Researcher: The target is an NTF2 fold immunity protein from Microbulbifer.

Target sequence: MTTTIALLLLVSAPSFASECNRELAKEVGIKAIKSKFPNEHKEHKPFAVAADKQFWFVVPAVVGKYSRGGGAPEAVIEKKSCRVVRVSLAK

Starting antibody Fv, numbered sequentially along each chain: VH: EVQLVQSGAEVKKPGASVKVSCKASGYTFTDHDMYWVRQAPGQGLEWIGEIDPEDGDTNFNEKFKSRATLTVDTSTSTAYLELSSLRSEDTAVYYCARLLKEPYWGQGTLVTVSS VL: DIQMTQSPSSLSASVGDRVTITCKASQNVNNKLAWFQQKPGKAPKGLIYSASTLQSGVPSRFSGSGSGTDFTLTISSLQPEDFATYYCQQSDTTPYTFGQGTKVEIK

Here is the predicted structure of the unmutated complex.
């Protein structure tokens, strides 16, 4: 049975960049934070991802005492579109 | 324990280049920017630039931008500074450093530029 | 570039003395000011960051104050191990810049 050509096409199709998974959201969110708040990006690395039903939240992995002056950066990404809907400093 | 171990001392002639290595251990290399600072004999500290090991993004003191190159090899957790077109005033101890939260410094690399 | 000017350039003091070192920035650096200690032949060691926050493991006789353009490092009672050169550094704006250093010597 040599009809494996359709299987190869299926393997190449399922992971289109339009899927807004945790990894893509992290990359998009970190880039947005670095662009808008470059100093807070440096001060608060590394970042982690939290989620609810509608959004990804890219936030510092550890809340540190080093954030006194600038607040902790946050990026909010809509799961539906993978668009950054907010980049802000908490507190 | 965090360690930054630098390559050994170098003696160079004017016009040559030097490449200093800085091997990091004891932490996730891509989680922290690497900074390069130099100190001429009997002088103060001078920031050369920084590199983000996650994406290779660099930022330089304009004084060095035309002659300095910062790179990383994430597979070996090693950062590199290359300084070209050396002059006698480039004679200094060169430090790599991880700064901000918990600062750690390499032991320094003496680069001597003489004819 | 932001120029960082320390005063004095050097001082002589006795064990037990109160030592004050100042650092002036040529423009506002908010609280993005660190103090470093360096002994001969050694790499710098962090003392204070964010103008007034003591780094872990640093003795409480060290303190920092100030914001904006005027900053002070104070050693409340100088100890023999405190004879060193001290640097301020701003991290508000690239290029990051250091003060010229203040050498603290034994009298």
């Amino acid at each position: 049975m040599t009809t494996t050509i359709a299987l190869l096409l299926l393997v190449s199709a399922p992971s289109f960049a339009s899927e807004c998974n945790r990894e893509l959201a992290k990359e998009v969110g970190i880039k947005a934070i670095k662009s808008k708040f470059p100093n807070e990006h440096k001060e608060h690395k590394p970042f982690a991802v939290a989620a609810d039903k509608q959004f990804w939240f890219v936030v510092p992995a550890v809340v540190g005492k080093y954030s006194r002056g600038g607040g902790a950066p946050e990026a909010v990404i809509e799961k539906k579109s993978c668009r950054v809907v907010r980049v802000s400093l908490a507190k | 324990e965090v360690q930054l171990v630098q390559s050994g001392a170098e003696v160079k002639k004017p016009g040559a280049s030097v490449k200093v290595s800085c091997k990091a251990s004891g932490y996730t290399f891509t989680d922290h920017d690497m900074y390069w600072v130099r100190q001429a004999p009997g002088q103060g500290l001078e920031w050369i630039g920084e590199i983000d090991p996650e994406d290779g993004d660099t930022n330089f003191n304009e004084k060095f931008k035309s002659r300095a190159t910062l790179t990383v090899d994430t597979s070996t957790s090693t950062a590199y500074l290359e300084l070209s077109s050396l002059r006698s005033e480039d004679t200094a101890v060169y430090y790599c450093a991880r700064l901000l939260k918990e600062p750690y410094w390499g032991q320094g690399t003496l680069v001597t530029v003489s004819s | 570039d932001i120029q960082m000017t320390q005063s004095p350039s050097s001082l002589s003091a006795s064990v037990g003395d109160r030592v004050t070192i100042t650092c002036k920035a040529s423009q506002n650096v908010n609280n993005k000011l660190a103090w470093f200690q360096q002994k001969p032949g050694k790499a710098p060691k962090g003392l204070i960051y964010s103008a007034s926050t003591l780094q872990s493991g640093v003795p409480s006789r060290f303190s920092g104050s100030g914001s904006g353009t005027d900053f002070t490092l104070t050693i409340s009672s100088l100890q023999p191990e405190d004879f060193a050169t001290y640097y301020c550094q701003q991290s508000d704006t690239t290029p990051y810049t250091f003060g010229q250093g203040t050498k603290v010597e034994i009298k």

Modeller: Every structure here, and every judgement that binding rises, falls or holds, is computed rather than measured.

Researcher: In the model, does heavy K101D with light K32L tighten or loosen the complex?

Modeller: It loosens the modelled complex, so the starting design remains the baseline. Heavy Lys101 in CDR-H3 hydrogen-bonds to the backbone of target Glu43 and rests against Tyr66, while light Lys32 in CDR-L1 forms a salt bridge with Glu43. Leucine cannot make that bridge, but the variant has no reliable placement, and this round cannot separate the mutations.

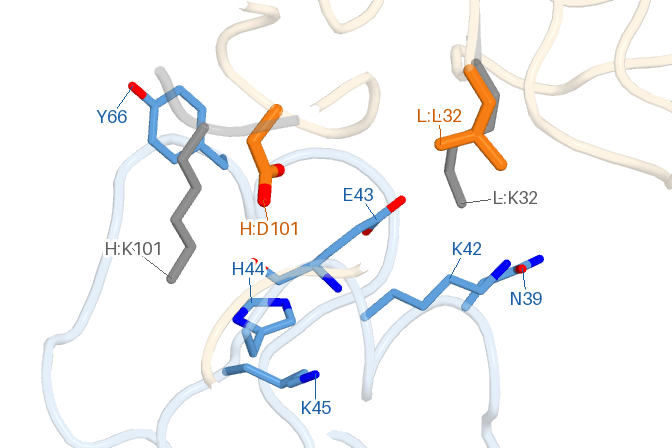
Heavy K101D and light K32L overlaid on the earlier pose near target Glu43 and Tyr66, with old side chains gray, new ones orange and target residues blue. Here and below, any dashes link polar atoms that lie close in one sampled model; the text follows the consensus of the predictions, so the two can differ.

Researcher: How would you classify the effect of heavy E50Q with light S52W?

Modeller: Predicted binding is decreased, and the pose becomes uncertain. Heavy Glu50 in CDR-H2 pairs with target Lys42, and glutamine keeps its shape without its charge. Light Ser52 in CDR-L2 has no stable contact to lose. The missing charge is a plausible cause, though the bulky tryptophan may contribute.

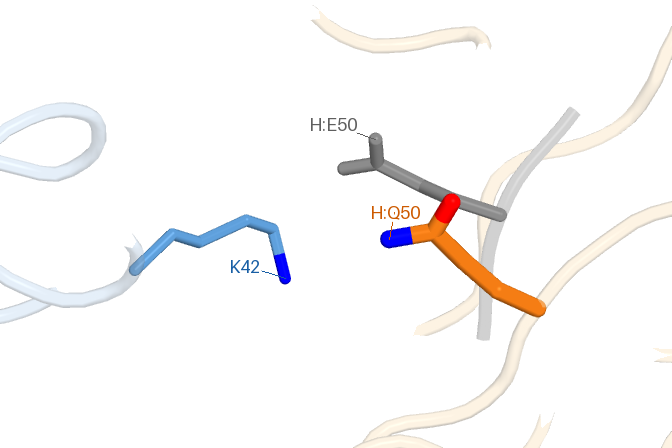
Heavy E50Q beside target Lys42.

Researcher: Is complex formation favoured or disfavoured by heavy K101D alone?

Modeller: Neither, in the prediction, so the baseline stays. The pose shifts, and heavy Asp101 trades the lysine's contacts with target Glu43 and Tyr66 for a salt bridge with Lys65. This suggests that the first round's loss comes from light K32L or from the combination.

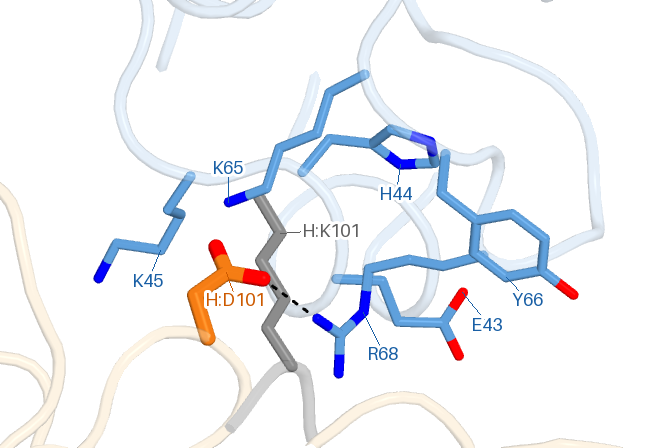
Heavy K101D among target Glu43, Lys65 and Tyr66.

Researcher: Does the variant with heavy D33R and light Y49L bind more tightly or more loosely?

Modeller: More loosely, the model predicts, with no dependable pose. Heavy Asp33 in CDR-H1 pairs with target Lys45, so arginine would turn attraction into repulsion. Light Tyr49, in the framework, has no consistent target contact in this baseline, but its replacement could still matter.

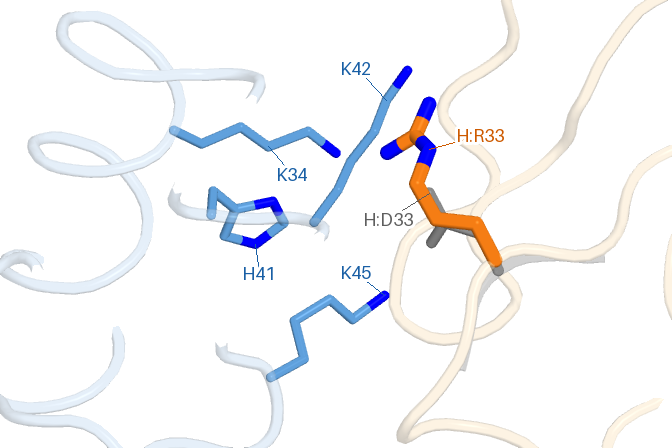
Heavy D33R overlaid on the earlier pose near target Lys42 and Lys45.

Researcher: Does heavy K101W tighten or loosen the complex?

Modeller: It tightens the modelled complex and becomes the baseline. Heavy Trp101 gives up the lysine's hydrogen bond to target Glu43 but lies against both Lys65 and Tyr66. A broad aromatic ring probably suits this loop because it can cover a tyrosine ring and the hydrocarbon stem of a lysine.

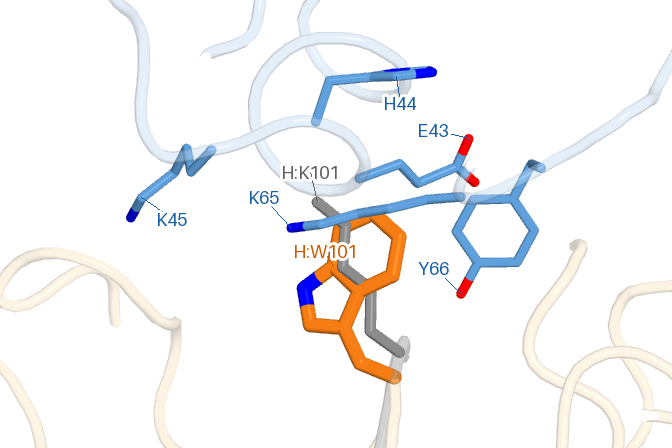
Heavy K101W next to target Lys65 and Tyr66.

Researcher: Is binding increased, decreased or unchanged by heavy D31S with light S91F?

Modeller: Decreased, by prediction. Heavy Ser31 in CDR-H1 sits against target Pro46 as the aspartate does, and light Phe91 in CDR-L3 only grazes Glu43, like the serine. The pose shifts, but these contacts don't explain the loss.

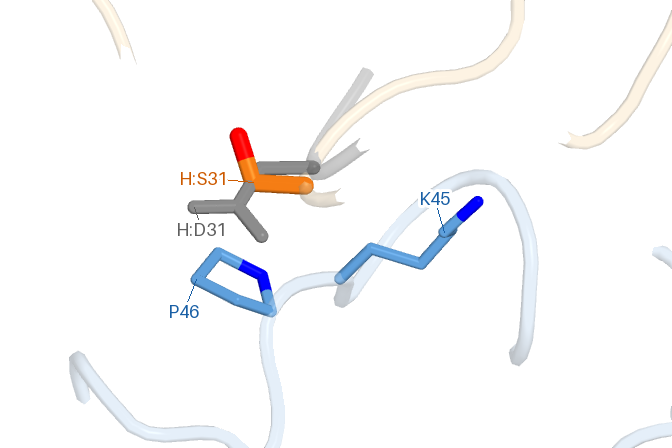
Heavy D31S near target Lys45 and Pro46.

Researcher: Does heavy D55N favour or disfavour complex formation?

Modeller: It is strongly disfavoured in the model, which can no longer place the antibody reliably. Heavy Asp55 in CDR-H2 forms a salt bridge with Lys34 on a target helix. Asparagine is almost the same size but neutral, so this lone mutation points to the charge as essential, even with other acidic residues nearby.

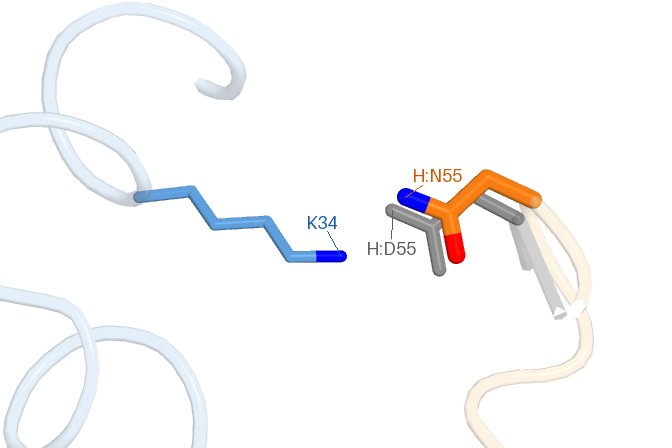
Heavy D55N beside target Lys34.

Researcher: Does the light K32Y variant bind more tightly or more loosely than the baseline?

Modeller: Predicted binding is looser, and the pose is unresolved. In this baseline, light Lys32 lies against target Glu43 and Arg68 and pairs with the glutamate's charge. Tyrosine offers surface but no salt bridge, so positive charge seems useful here, which fits the K32L result too.

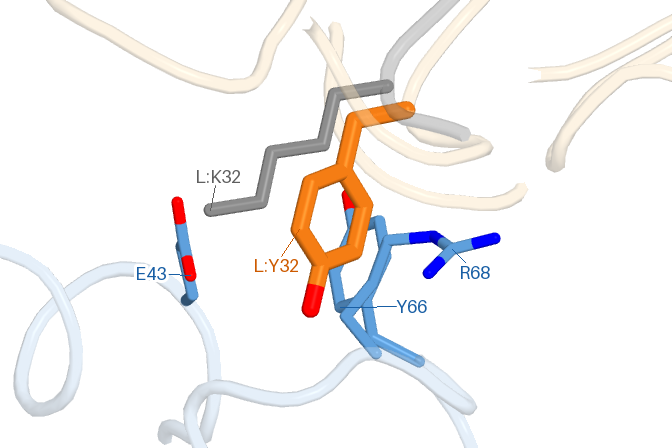
Light K32Y overlaid on the earlier pose near target Glu43 and Arg68.

Researcher: What do heavy D33Y and light T93S do to the complex?

Modeller: They tighten it greatly in the model, and both enter the baseline. Heavy position 33 loses its salt bridge with target Lys45, but the tyrosine nestles against His41, Lys42 and Lys45. That lysine also finds new partners, the backbone of heavy Thr30 and the carboxylate of heavy Glu54. Light position 93 in CDR-L3 has no lasting contact either way. The contacts suggest that the ring adds buried surface while neighbours satisfy the charge, though neither mutation is tested alone.

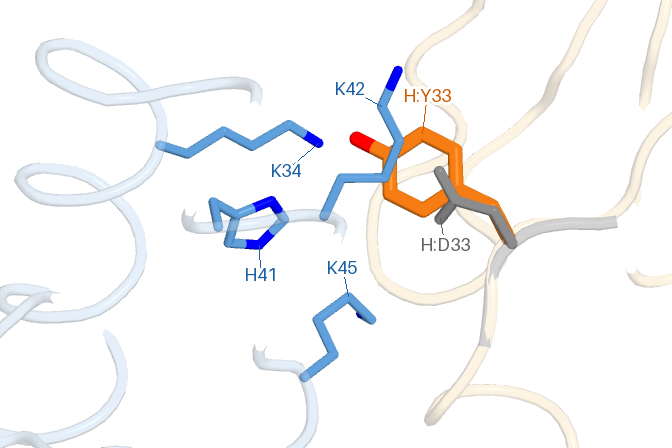
Heavy D33Y among target His41, Lys42 and Lys45.

Researcher: How do you classify heavy L100I?

Modeller: Predicted binding is essentially unchanged, so leucine stays. Either side chain at this CDR-H3 position rests against target Lys42 and Glu43. Heavy Ile100 adds a backbone hydrogen bond to Arg68, without evident benefit. The spot appears to accept either hydrophobic shape.

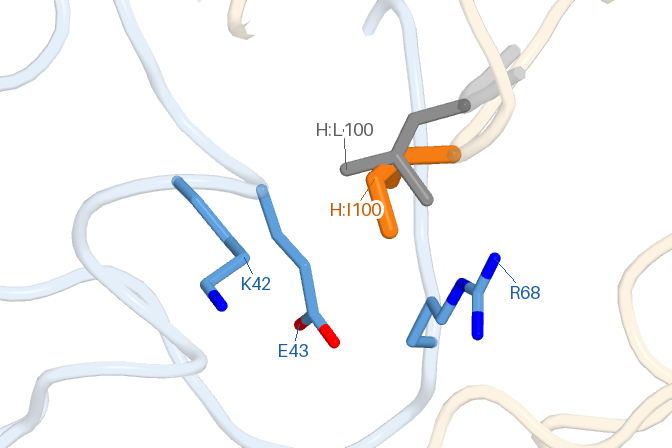
Heavy L100I near target Lys42, Glu43 and Arg68.

Researcher: Is complex formation favoured or disfavoured by heavy E54K?

Modeller: Disfavoured, in the prediction. Heavy Glu54 in CDR-H2 now forms a salt bridge with target Lys45, whereas a lysine there hardly reaches it. Reversing the charge removes an attraction and probably adds repulsion, supporting the idea that Glu54 takes over a job from the former heavy Asp33.

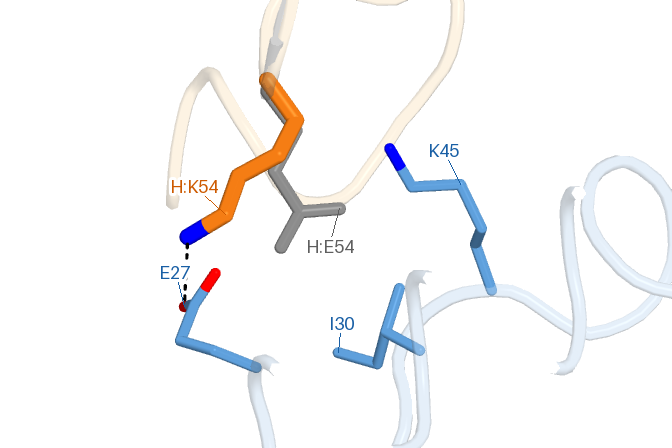
Heavy E54K near target Glu27, Ile30 and Lys45.

Researcher: Does light S91G make binding tighter or looser?

Modeller: Neither; it is predicted to bind about as well and is not kept. Light Ser91 only brushes target Glu43 and Arg68, and glycine retains a faint touch on Arg68. Heavy Trp101 gains contact with target Ser67. The serine side chain seems to contribute little.

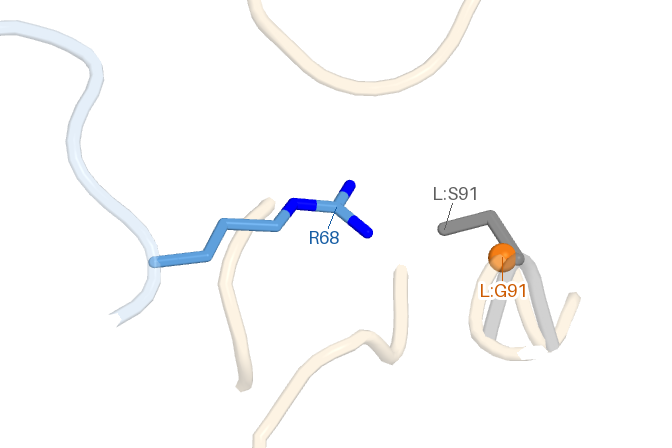
Light S91G beside target Arg68.

Researcher: Does heavy Y33D with heavy D52P tighten or loosen the complex?

Modeller: It loosens the modelled complex severely, leaving no trustworthy pose. The pair removes the ring lying against target His41, Lys42 and Lys45, along with the CDR-H2 aspartate that bridges Lys34 and Lys45. Proline may also distort the loop. Earlier designs have a clear pose with heavy Asp33, so D52P probably adds damage of its own.

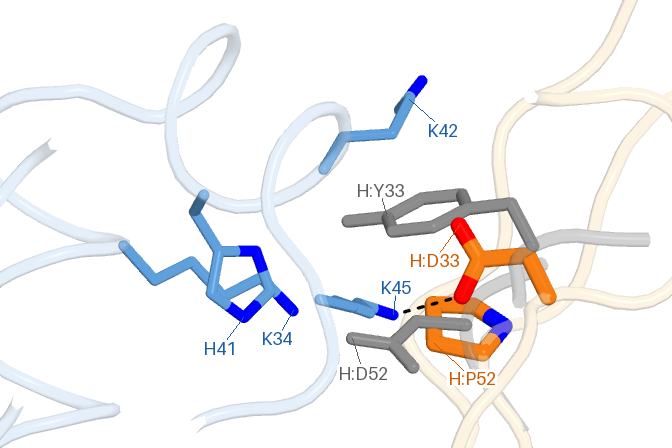
Heavy Y33D and D52P near target Lys34, His41, Lys42 and Lys45.

Researcher: How would you classify heavy D57E with light K32R?

Modeller: Predicted binding is increased, and both join the baseline. Heavy Glu57 in CDR-H2 keeps the salt bridge with target Lys34, though it loses the aspartate's snug fit against it. Light Arg32 pairs with target Glu40 as well as Glu43 and lies against Asn39 and Arg68, despite the latter's like charge. Heavy Trp101 also gains contact with target Ser67, and light Tyr49 with Tyr66. Arginine's broad charged group plausibly spans the glutamates better than lysine, but the credit belongs to the pair.

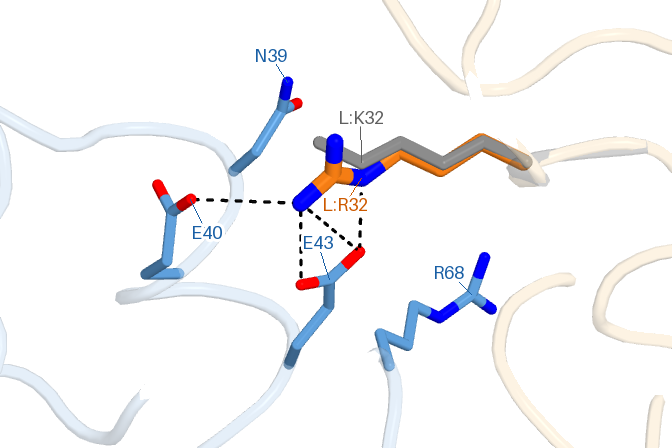
Light K32R among target Asn39, Glu40, Glu43 and Arg68, with the old binder overlaid on the new pose.

Researcher: Do heavy Y33W and light Y96R favour or disfavour the complex?

Modeller: It is strongly disfavoured in the model. Heavy Trp33 still meets target His41 and Lys42, but loses the hydrogen bond that tyrosine now makes to His41 and the contact with Lys45. In CDR-L3, light Tyr96 hydrogen-bonds to target Lys42, whereas arginine puts a positive charge beside it. Light-chain contacts with target Tyr66 and Arg68 also disappear. Either mutation could hurt.

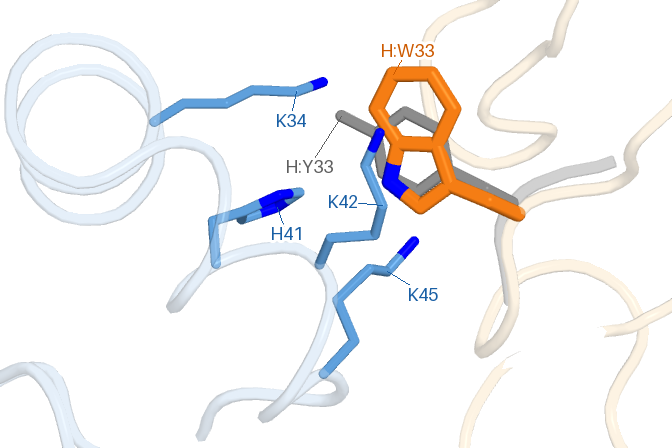
Heavy Y33W near target His41, Lys42 and Lys45.

Researcher: Does the variant with heavy D31W and light R32W bind more tightly or more loosely?

Modeller: More loosely, by prediction. Heavy Trp31 simply keeps the contact with target Pro46. Light Trp32 lies against target Glu43 and Arg68 but forfeits the salt bridges to Glu40 and Glu43, and light Tyr49 leaves target Tyr66. The lost charge is a likely cause, consistent with leucine and tyrosine at light position 32.

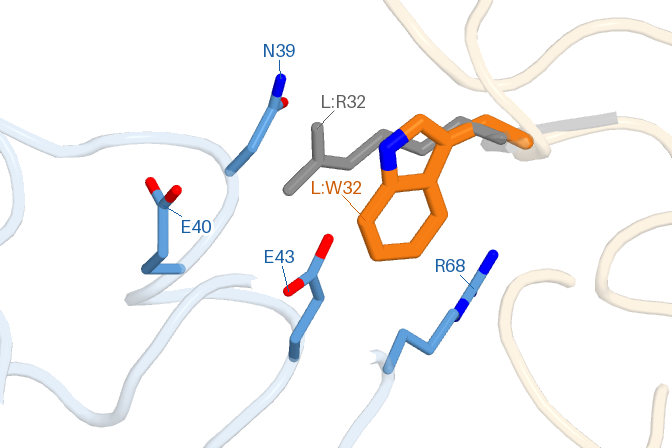
Light R32W among target Asn39, Glu40, Glu43 and Arg68.

Researcher: Is the complex tightened or loosened by heavy D31F with heavy Y33G?

Modeller: The modelled complex is much looser, with no credible placement. Heavy Phe31 replaces the aspartate against target Pro46, and glycine strips away the side chain that covers His41, Lys42 and Lys45. An empty space there could explain the loss, although the phenylalanine's share is unknown.

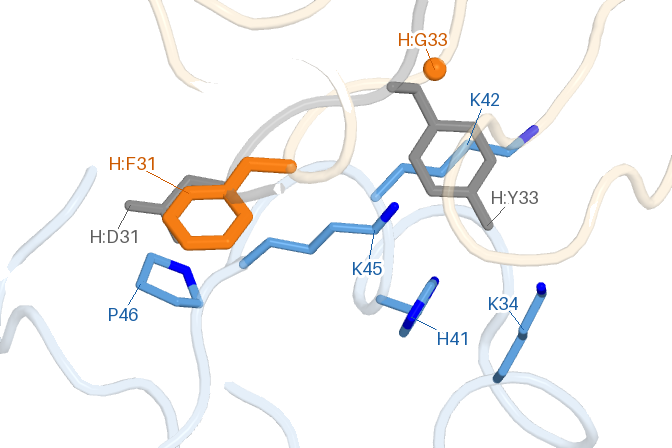
Heavy Y33G and D31F near target His41, Lys42, Lys45 and Pro46.

Researcher: Is binding increased, decreased or unchanged by heavy E57D with heavy W101Q?

Modeller: About unchanged in the prediction, so the baseline stands. Heavy Asp57 preserves the salt bridge with target Lys34. Heavy Trp101 by now hydrogen-bonds to the backbone of target Glu43 and covers Glu43, Tyr66, Ser67 and Arg68, while glutamine only skims Glu43 and Arg68. Light-chain contacts with target Tyr66 and Arg68 go too. The contacts don't explain why so much can be lost at so little cost.

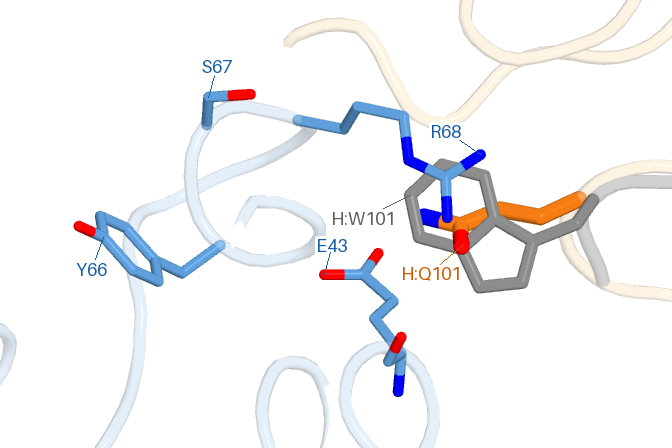
Heavy W101Q near target Glu43, Tyr66, Ser67 and Arg68.

Researcher: Which design is best overall?

Modeller: The one carrying heavy D33Y, D57E and K101W with light K32R and T93S. It is predicted to bind far better than the start, with a confidently modelled interface.

Its sequence: VH: EVQLVQSGAEVKKPGASVKVSCKASGYTFTDHYMYWVRQAPGQGLEWIGEIDPEDGETNFNEKFKSRATLTVDTSTSTAYLELSSLRSEDTAVYYCARLLWEPYWGQGTLVTVSS VL: DIQMTQSPSSLSASVGDRVTITCKASQNVNNRLAWFQQKPGKAPKGLIYSASTLQSGVPSRFSGSGSGTDFTLTISSLQPEDFATYYCQQSDSTPYTFGQGTKVEIK

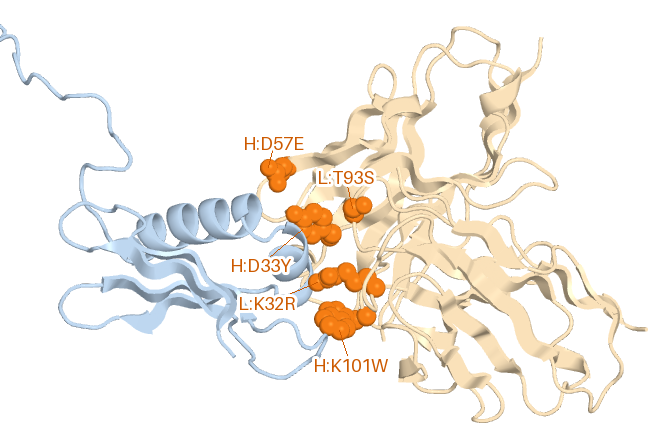
The whole final complex, with the target pale blue, the binder pale orange and side chains that differ from the start as orange spheres.

Researcher: What does this target want from a binder?

Modeller: The predictions favour acidic side chains facing its lysines: heavy Glu50 for target Lys42, heavy Asp52 and Glu54 for Lys45, and heavy Asp52, Asp55 and either acid at 57 for Lys34. The clearest evidence is for heavy Asp55 and Glu54, each changed alone.

They also favour tyrosine at heavy 33, against target His41, Lys42 and Lys45, and a positive residue at light 32, with arginine reaching both target Glu40 and Glu43. Light Tyr96 supplies a hydrogen bond to target Lys42, and heavy 100 takes leucine or isoleucine. Tryptophan at heavy 101 improves on lysine beside target Tyr66, though that position is fairly tolerant.

The modelled results argue against neutralising the CDR-H2 acids, placing positive charges beside the target's lysines, or putting uncharged side chains at light 32. With less certainty, because those mutations come in pairs, they also discourage proline at heavy 52 and replacing heavy Tyr33.